Side-chain replacements in a nanobody designed against Amylibacter UPF0102 protein BFP76_01445

Target sequence: MNASQNYHAGQIAEEIVAQKYVAAGFDVISKRYRRREGEIDLVLGHKDKLYFVEVKKSSSFDKAAERINLHQISRIKNAAMRFLVDTGRKLETEMRFDAALVNGVGQVKVIANAF

Starting nanobody sequence: EVQLQASGGGLVQPGGSLRLSCAASGITFSDAVMSWYRQAPGKQREVVATIRRGGSTRYQDSVEGRFTISRDMAKNTVYLQMNSLKPEDTAVYFCNAWEMGPIAFDYWGQGTQVTVSS

The predicted pose of the binder on its target:
């Protein structure tokens, strides 16, 4: 096995993705936020803007992307609104919804404003 | 094709210094966040130092004040100057490019071994 394939052994996809955002200057605000309205894998902050990230891992980026569906997107958006209320943030807070795809070797692809 | 080549590792006594280099091709640093990671045996890979597009830097608490990340834009090379090395700094060190944009990509170099031992 080459070095790229081994470096993420034992790490969960959400941790891998969170590390990428942190390296880029983002703060992790919440992991695995769950409410009746829905769920969000990661909530990140940067310059007063919130980033809600759905993480999908599969053998390839294309297969990981296929696991995102309209029902899940609706639940993520509902959970984001609940998050604003729970944390006392304004309803007009800037928000971005990203898809983070992790392949079989632990490489990450992020699609900004994916939904 | 993006390629990252890390070098400069070696064996050094505690208190010594090493300078790691990571030469990049297929990417320009104006488009990427560059980081050094390390992985000790049996441990998860962890970010050590990061230099962002605008030049701002961030360090893991355990290395701040001892390590310095820098870059040479003309040579497309990022460096990690490691001073006051300790046995706990022993690890394989990897450079990483996180290419920013509407679609962000993750690129890794091969590791270079750093061993700090008497």
């Amino acid at each position: 096995m080459n070095a790229s394939q081994n470096y993420h052994a034992g790490q969960i996809a959400e941790e891998i993705v969170a590390q990428k955002y942190v390296a880029a200057g983002f703060d992790v605000i919440s992991k695995r936020y769950r409410r009746r309205e829905g769920e969000i894998d990661l909530v990140l902050g940067h310059k007063d803007k919130l980033y809600f990230v759905e993480v999908k891992k599969s053998s390839s980026f294309d297969k990981a992307a296929e696991r995102i569906n309209l029902h899940q997107i609706s639940r993520i958006k509902n959970a984001a609104m609940r998050f604003l209320v729970d944390t006392g943030r304004k309803l007009e807070t800037e928000m971005r919804f990203d898809a983070a795809l992790v392949n079989g070797v632990g490489q990450v692809k992020v699609i900004a404003n994916a939904f | 094709e993006v390629q990252l080549q890390a070098s400069g590792g070696g064996l050094v006594q505690p208190g010594g210094s090493l300078r790691l280099s990571c030469a990049a091709s297929g990417i320009t640093f104006s488009d990427a966040v560059m980081s050094w990671y390390r992985q000790a045996p049996g441990k998860q890979r962890e970010v050590v130092a990061t230099i962002r597009r605008g030049g701002s830097t961030r360090y893991q608490d355990s290395v701040e004040g001892r390590f310095t990340i820098s870059r040479d834009m003309a040579k497309n090379t990022v460096y990690l100057q490691m001073n006051s090395l300790k046995p706990e700094d022993t690890a394989v060190y990897f450079c990483n490019a996180w290419e920013m944009g509407p679609i962000a990509f993750d690129y890794w170099g091969q590791g270079t071994q750093v061993t700090v031992s008497s």

The site on the target, the UPF0102 protein BFP76_01445 from Amylibacter, spans the end of a helix (K20, V22, A23 and A24, followed by the loop residue G25) and a strand (Q107 to I111, followed by the loop residue A112). Target F61, in another helix, lies beside the strand. Residues are numbered sequentially along each chain, not by an antibody scheme. All structures and outcomes here are computed rather than measured, so the effects on binding are predictions that may not hold.

In the starting design, binder CDR3 residues 102 to 106 run along the target strand, and binder W98 lies between the strand and the helix. Binder V33 in CDR1 and T50 and R52 in CDR2 cover the end of the helix, while the framework residues Q44, R45 and W108 touch target Y7 or Q11. Each variant is made from the running best, initially the starting design, and is ranked against it.

1. N96E+P102V, both in CDR3, ranks far worse than the starting design. Before the change, binder N96 only grazes target K20, and the backbone of P102 hydrogen-bonds to that of target A112. The variant has no reliable predicted pose, so its contacts cannot be read. Losing proline may loosen the loop, but the effects of the two replacements cannot be separated.

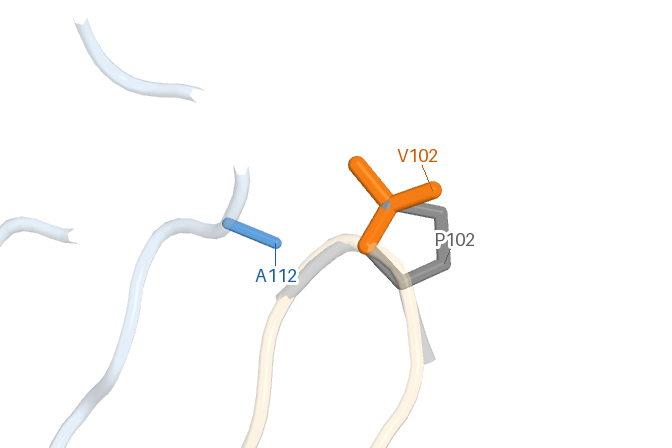
Binder P102V is shown beside target A112, with the old side chain in gray, the new one in orange and the target in blue. Only one of the repeated predictions is pictured each time, with dashes for its possible hydrogen bonds; the discussion ignores those that don't recur across predictions.

2. R58G+I103R also ranks far worse. Binder R58 in CDR2 has only a marginal contact with target V22, whereas I103 in CDR3 rests against target K109. The altered nanobody cannot be placed on the target with confidence. An arginine next to that lysine could bring charge repulsion, although a more flexible CDR2 from the new glycine may contribute too.

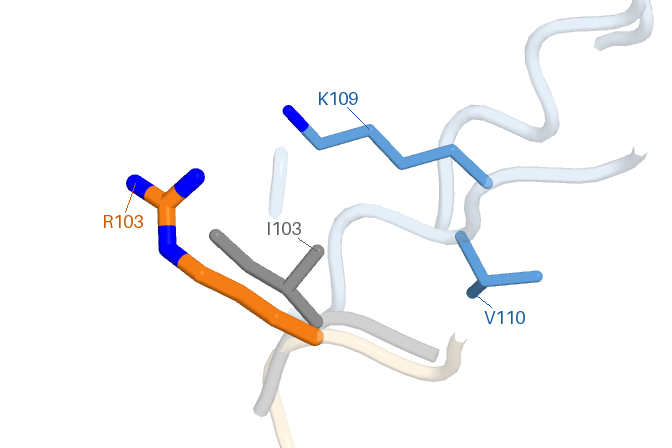
Binder I103R is shown with target K109 and V110.

3. D106P, in CDR3, ranks far worse than the running best. Binder D106 forms a salt bridge with target K20 and hydrogen-bonds to the backbone of target V108 through both its own backbone and its side chain. Proline has neither a charge nor a backbone NH, and it fits poorly into paired strands. Any of these differences could explain why no dependable complex is predicted.

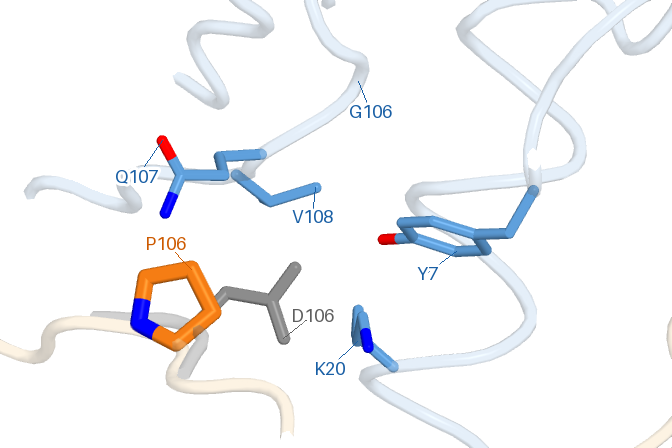
Binder D106P, laid onto the earlier design's pose, is shown with target Y7, K20, G106, Q107 and V108.

4. With W98D, the design ranks far worse. This CDR3 tryptophan lies against target K20, V108 and V110, bridging helix and strand with a broad, mostly nonpolar ring. Aspartate is much smaller and is costly to remove from water. The variant's pose is uncertain, plausibly because the replacement leaves a gap and puts a charge beside the target valines.

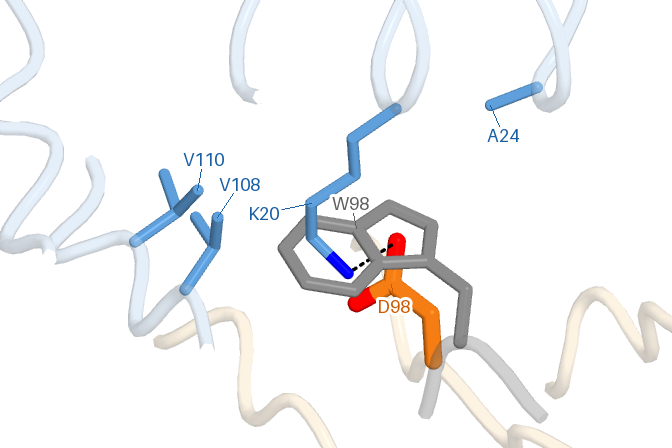
Binder W98D is shown with target K20, A24, V108 and V110.

5. P102G ranks far worse, and the starting design remains the running best. Binder P102 bonds to target A112 through the backbone, which glycine could do in principle, yet no trustworthy pose emerges. Proline restricts the backbone and glycine frees it, so the result suggests that this part of CDR3 benefits from being held in shape.

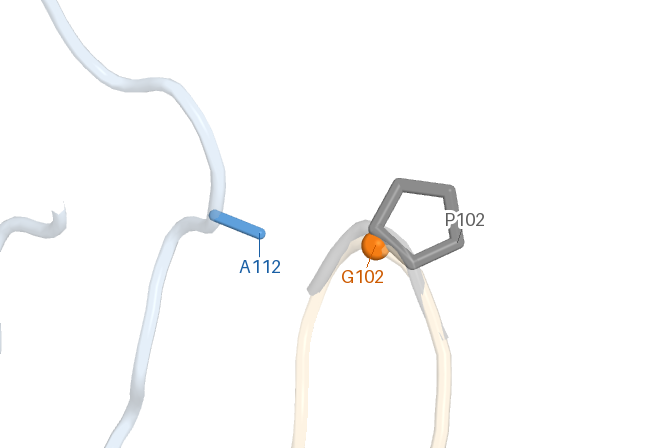
Binder P102G is shown next to target A112.

6. M100L+A104S, both in CDR3, ranks far better and becomes the running best. Binder M100 has no persistent target contact, while L100 lightly touches target A24. Binder S104 keeps the backbone hydrogen bonding that alanine makes with target V110. Leucine suits the small nonpolar surface of an alanine, and serine adds polarity without disturbing the strand pairing. These modest changes do not explain so large a gain, and neither replacement can be credited alone.

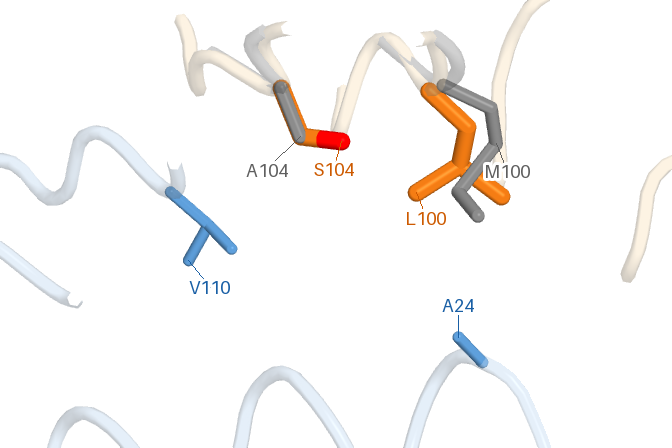
Binder A104S and M100L are shown with target A24 and V110.

7. P102W ranks worse than the new running best. The tryptophan keeps the backbone bond to target A112 and also packs against that residue. In the framework, binder Q44 gains a hydrogen bond to the backbone of target G10 and contact with target Q11, and binder R45 gains contact with target Y7. The added contacts do not account for the decline, which may instead reflect the loss of proline's restraint.

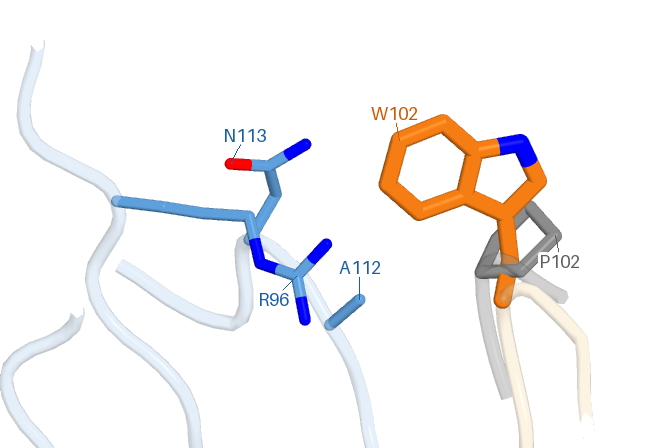
Binder P102W is shown with target R96, A112 and N113.

8. T50L, in CDR2, ranks better and is carried forward with M100L+A104S. Both threonine and leucine sit against target A23, but leucine offers its methyl group a larger, wholly nonpolar surface. Hydrogen bonds also appear from binder R52 to the backbone of target V22 and from binder W98 to the backbone of target K20. The leucine may therefore help its neighbours settle around the helix end.

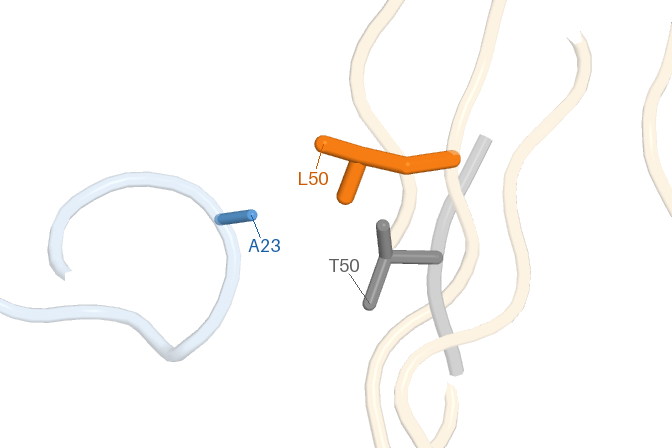
Binder T50L is shown beside target A23.

9. The G101S variant ranks far worse. Neither glycine nor serine at this CDR3 position makes a lasting contact with the target, so the contacts offer no explanation. One possibility is that the turn leading into binder P102 needs backbone angles that glycine adopts more easily than other residues.

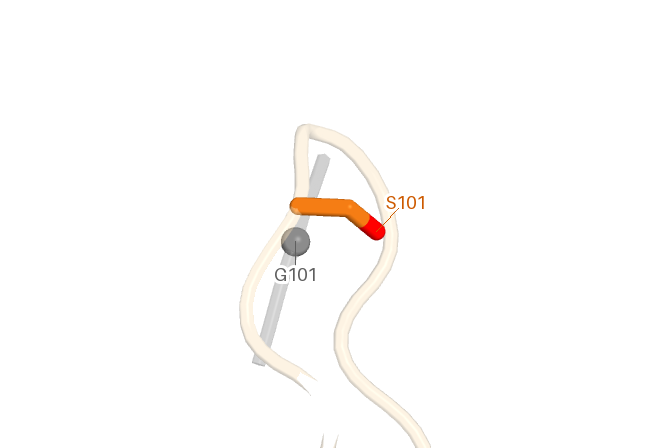
Binder G101S is shown with no target residue close enough to be drawn.

10. F105M, in CDR3, ranks better and joins the running best. Binder F105 touches target F61 and K109, whereas M105 retains only the contact with F61. The backbone of binder D106 gains a hydrogen bond to target Q107, and binder V33 loses contact with target A24. A slimmer, flexible side chain may keep the nonpolar contact while allowing the adjacent backbone a closer fit to the target strand.

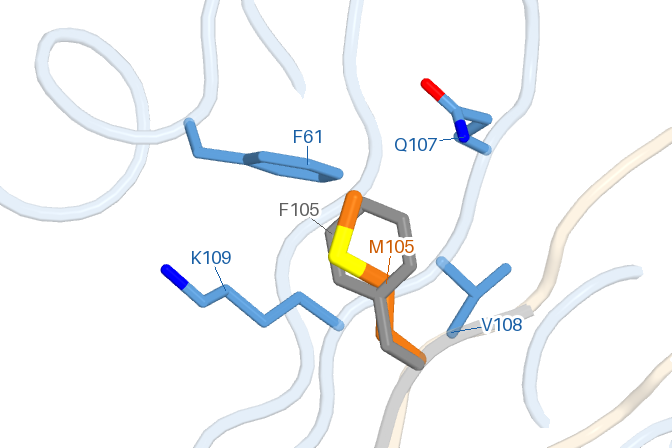
Binder F105M is shown with target F61, Q107, V108 and K109.

11. L50T, which restores the original threonine, ranks worse. Contact with target A23 persists, but the hydrogen bonds from binder R52 to target V22 and from binder W98 to target K20 disappear, as does the contact of binder L100 with target A24. Binder V33 and Q44 gain contacts with target A24 and Q11, respectively. The lost hydrogen bonds are those that arrive with T50L, supporting the idea that leucine helps seat its neighbours.

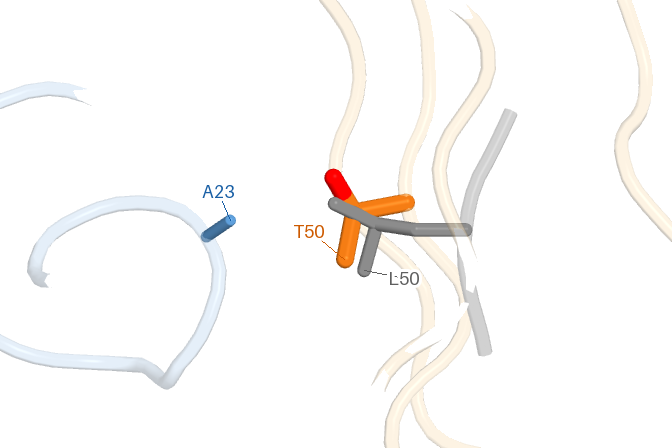
Binder L50T is shown beside target A23.

12. L50T+P102D ranks worse than the running best. Binder T50 still meets target A23, D102 keeps the backbone bond to target A112, and binder V33 regains contact with target A24. Because L50T alone already ranks worse, this pair reveals little about the aspartate.

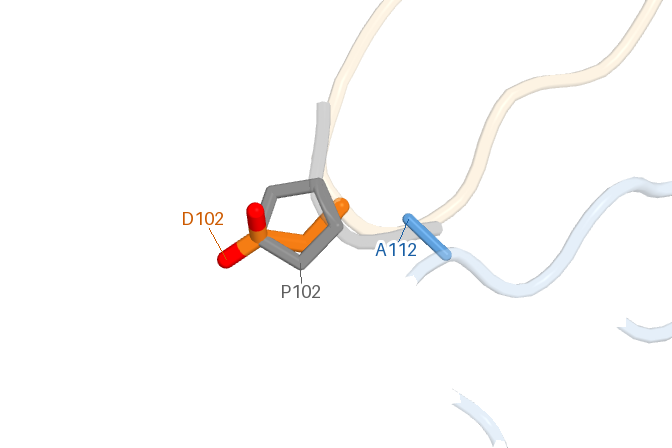
Binder P102D is shown with target A112.

13. Combining replacements as L50T+I103V likewise gives a design that ranks worse. Binder V103 lies against target K109, as isoleucine does, and T50 stays on target A23, but binder W98 loses its hydrogen bond to the backbone of target K20. That loss also occurs with L50T alone, so the threonine may be enough to explain the outcome. The effect of shortening residue 103 remains unresolved.

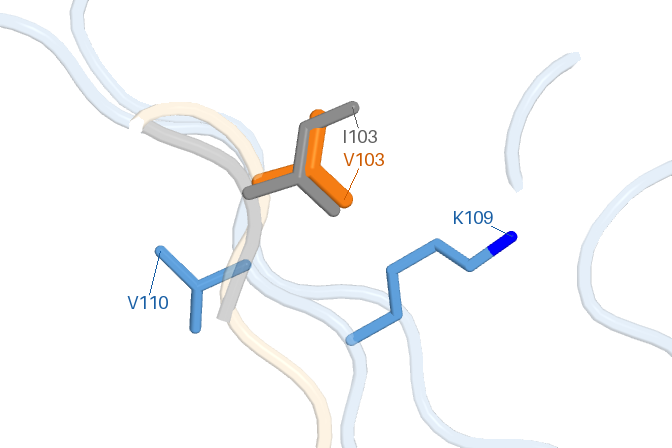
Binder I103V is shown with target K109 and V110.

14. G54D+P102D ranks about level with the running best and is not carried forward. Binder position 54 in CDR2 has no stable target contact as either glycine or aspartate, and D102 preserves the backbone bond to target A112. The unchanged contacts fit the unchanged rank, although opposing effects of the two replacements could also cancel.

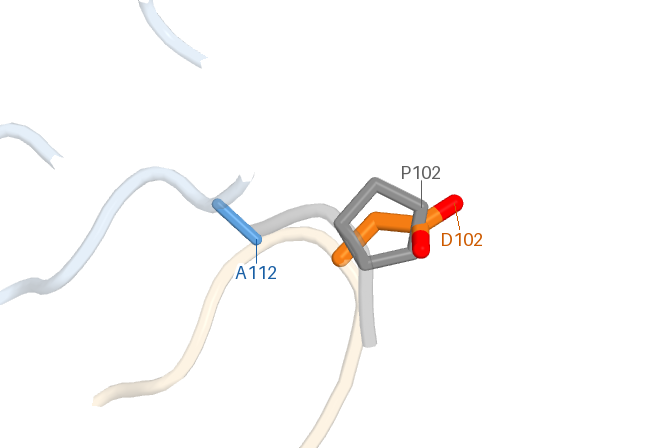
Binder P102D is shown next to target A112.

15. L50I+R52H, both in CDR2, ranks far worse. Binder I50 makes only glancing contact with target A23, where leucine packs against it. Binder R52 hydrogen-bonds to the backbone of target V22 and A23 and touches target G25; H52 bonds to and packs against A23 alone. Arginine's long, positive side chain suits the exposed carbonyls at a helix end, and histidine probably lacks the reach to cover them. Isoleucine's branch near the backbone may also fit poorly, and neither replacement is tested alone.

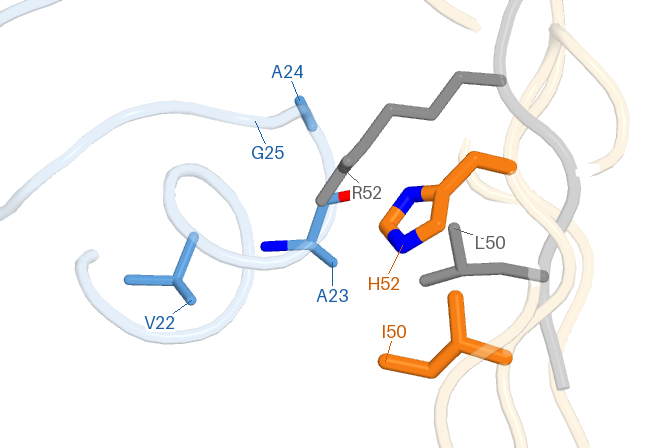
Binder R52H and L50I are shown with target V22, A23, A24 and G25.

16. On its own, P102D ranks worse. The backbone bond to target A112 remains, and binder M105 gains contact with target K109, so no lost contact explains the result. As with glycine and tryptophan here, the cost may lie in giving up proline's rigidity. The level outcome of G54D+P102D hints that G54D offsets this cost, by a means the contacts do not show.

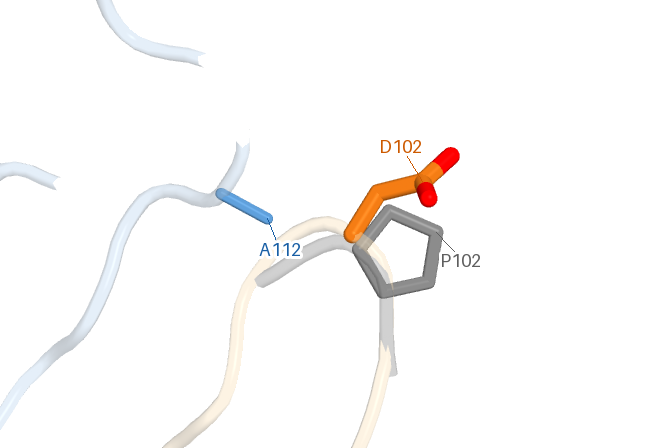
Binder P102D is shown beside target A112.

17. D106L ranks far worse. In the running best, binder D106 forms a salt bridge with target K20 and hydrogen bonds with target Q107 and V108; with leucine, the complex cannot be modelled reliably. Unlike proline, leucine retains a backbone NH, so the two results together point to the carboxylate as the likely requirement at this position.

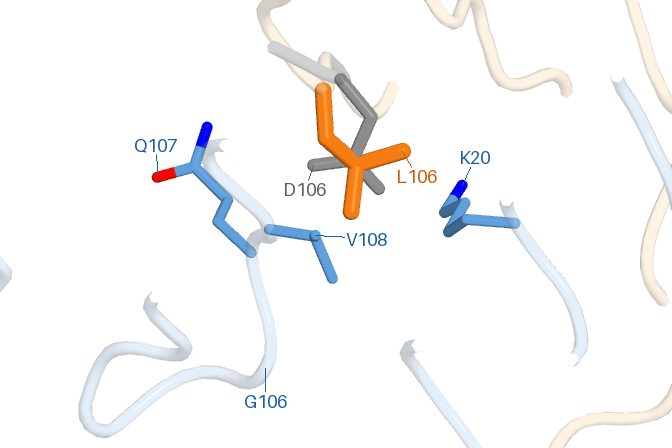
Binder D106L, laid onto the earlier design's pose, is shown with target K20, G106, Q107 and V108.

18. L50Y ranks about the same as the running best, and leucine is retained. Binder Y50 lies against target A23 just as L50 does. The position seems to accept either an aliphatic or an aromatic surface, perhaps because both side chains reach farther than threonine and neither branches next to the backbone.

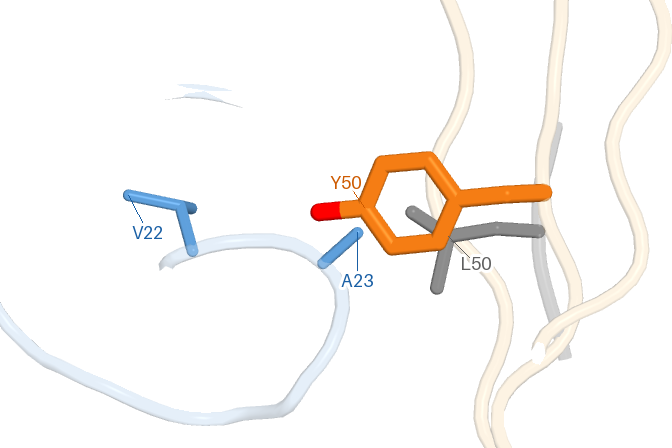
Binder L50Y is shown with target V22 and A23.

The overall best design is variant 10, which carries T50L+M100L+A104S+F105M. It ranks far better than the starting design, and its interface is predicted with confidence.

Final nanobody sequence: EVQLQASGGGLVQPGGSLRLSCAASGITFSDAVMSWYRQAPGKQREVVALIRRGGSTRYQDSVEGRFTISRDMAKNTVYLQMNSLKPEDTAVYFCNAWELGPISMDYWGQGTQVTVSS

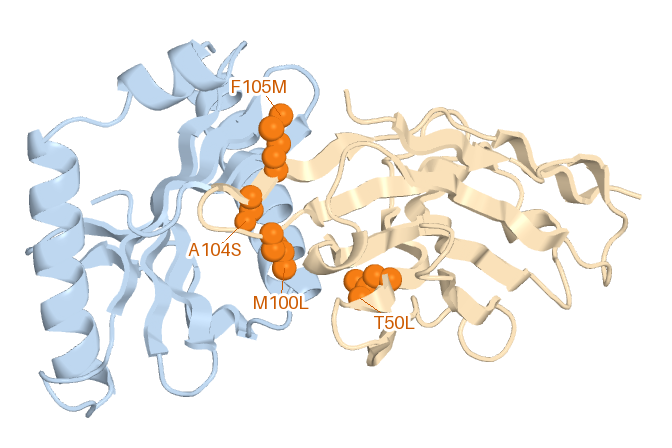
The whole final complex is shown with the target in pale blue, the binder in pale orange and the side chains that differ from the start as orange spheres.

Against this target, the predictions favor a CDR3 that pairs with the target strand, the backbones of binder residues 102, 104 and 106 bonding to target A112, V110 and V108. Two side chains appear to tie that strand to the helix: a large aromatic at binder position 98, against target K20, V108 and V110, and an aspartate at 106, paired with target K20. Along the same loop, the predictions favor glycine at 101, proline at 102, and methionine over phenylalanine at 105, beside target F61. Binder L100 and S104 are supported only as a pair, and I103 supplies a nonpolar contact with target K109.

At the helix end, the predictions favor leucine or tyrosine at binder position 50 over target A23, alongside binder V33, with R52 reaching the backbone of target V22 and A23. They argue against removing the ring at binder position 98 or the carboxylate at 106, altering the G101–P102 turn, and returning to threonine at 50. I103R and R52H are also suspect, although each appears only with another replacement. Added contacts alone do not ensure better predicted binding, and preserving the shape of CDR3 seems to matter as well.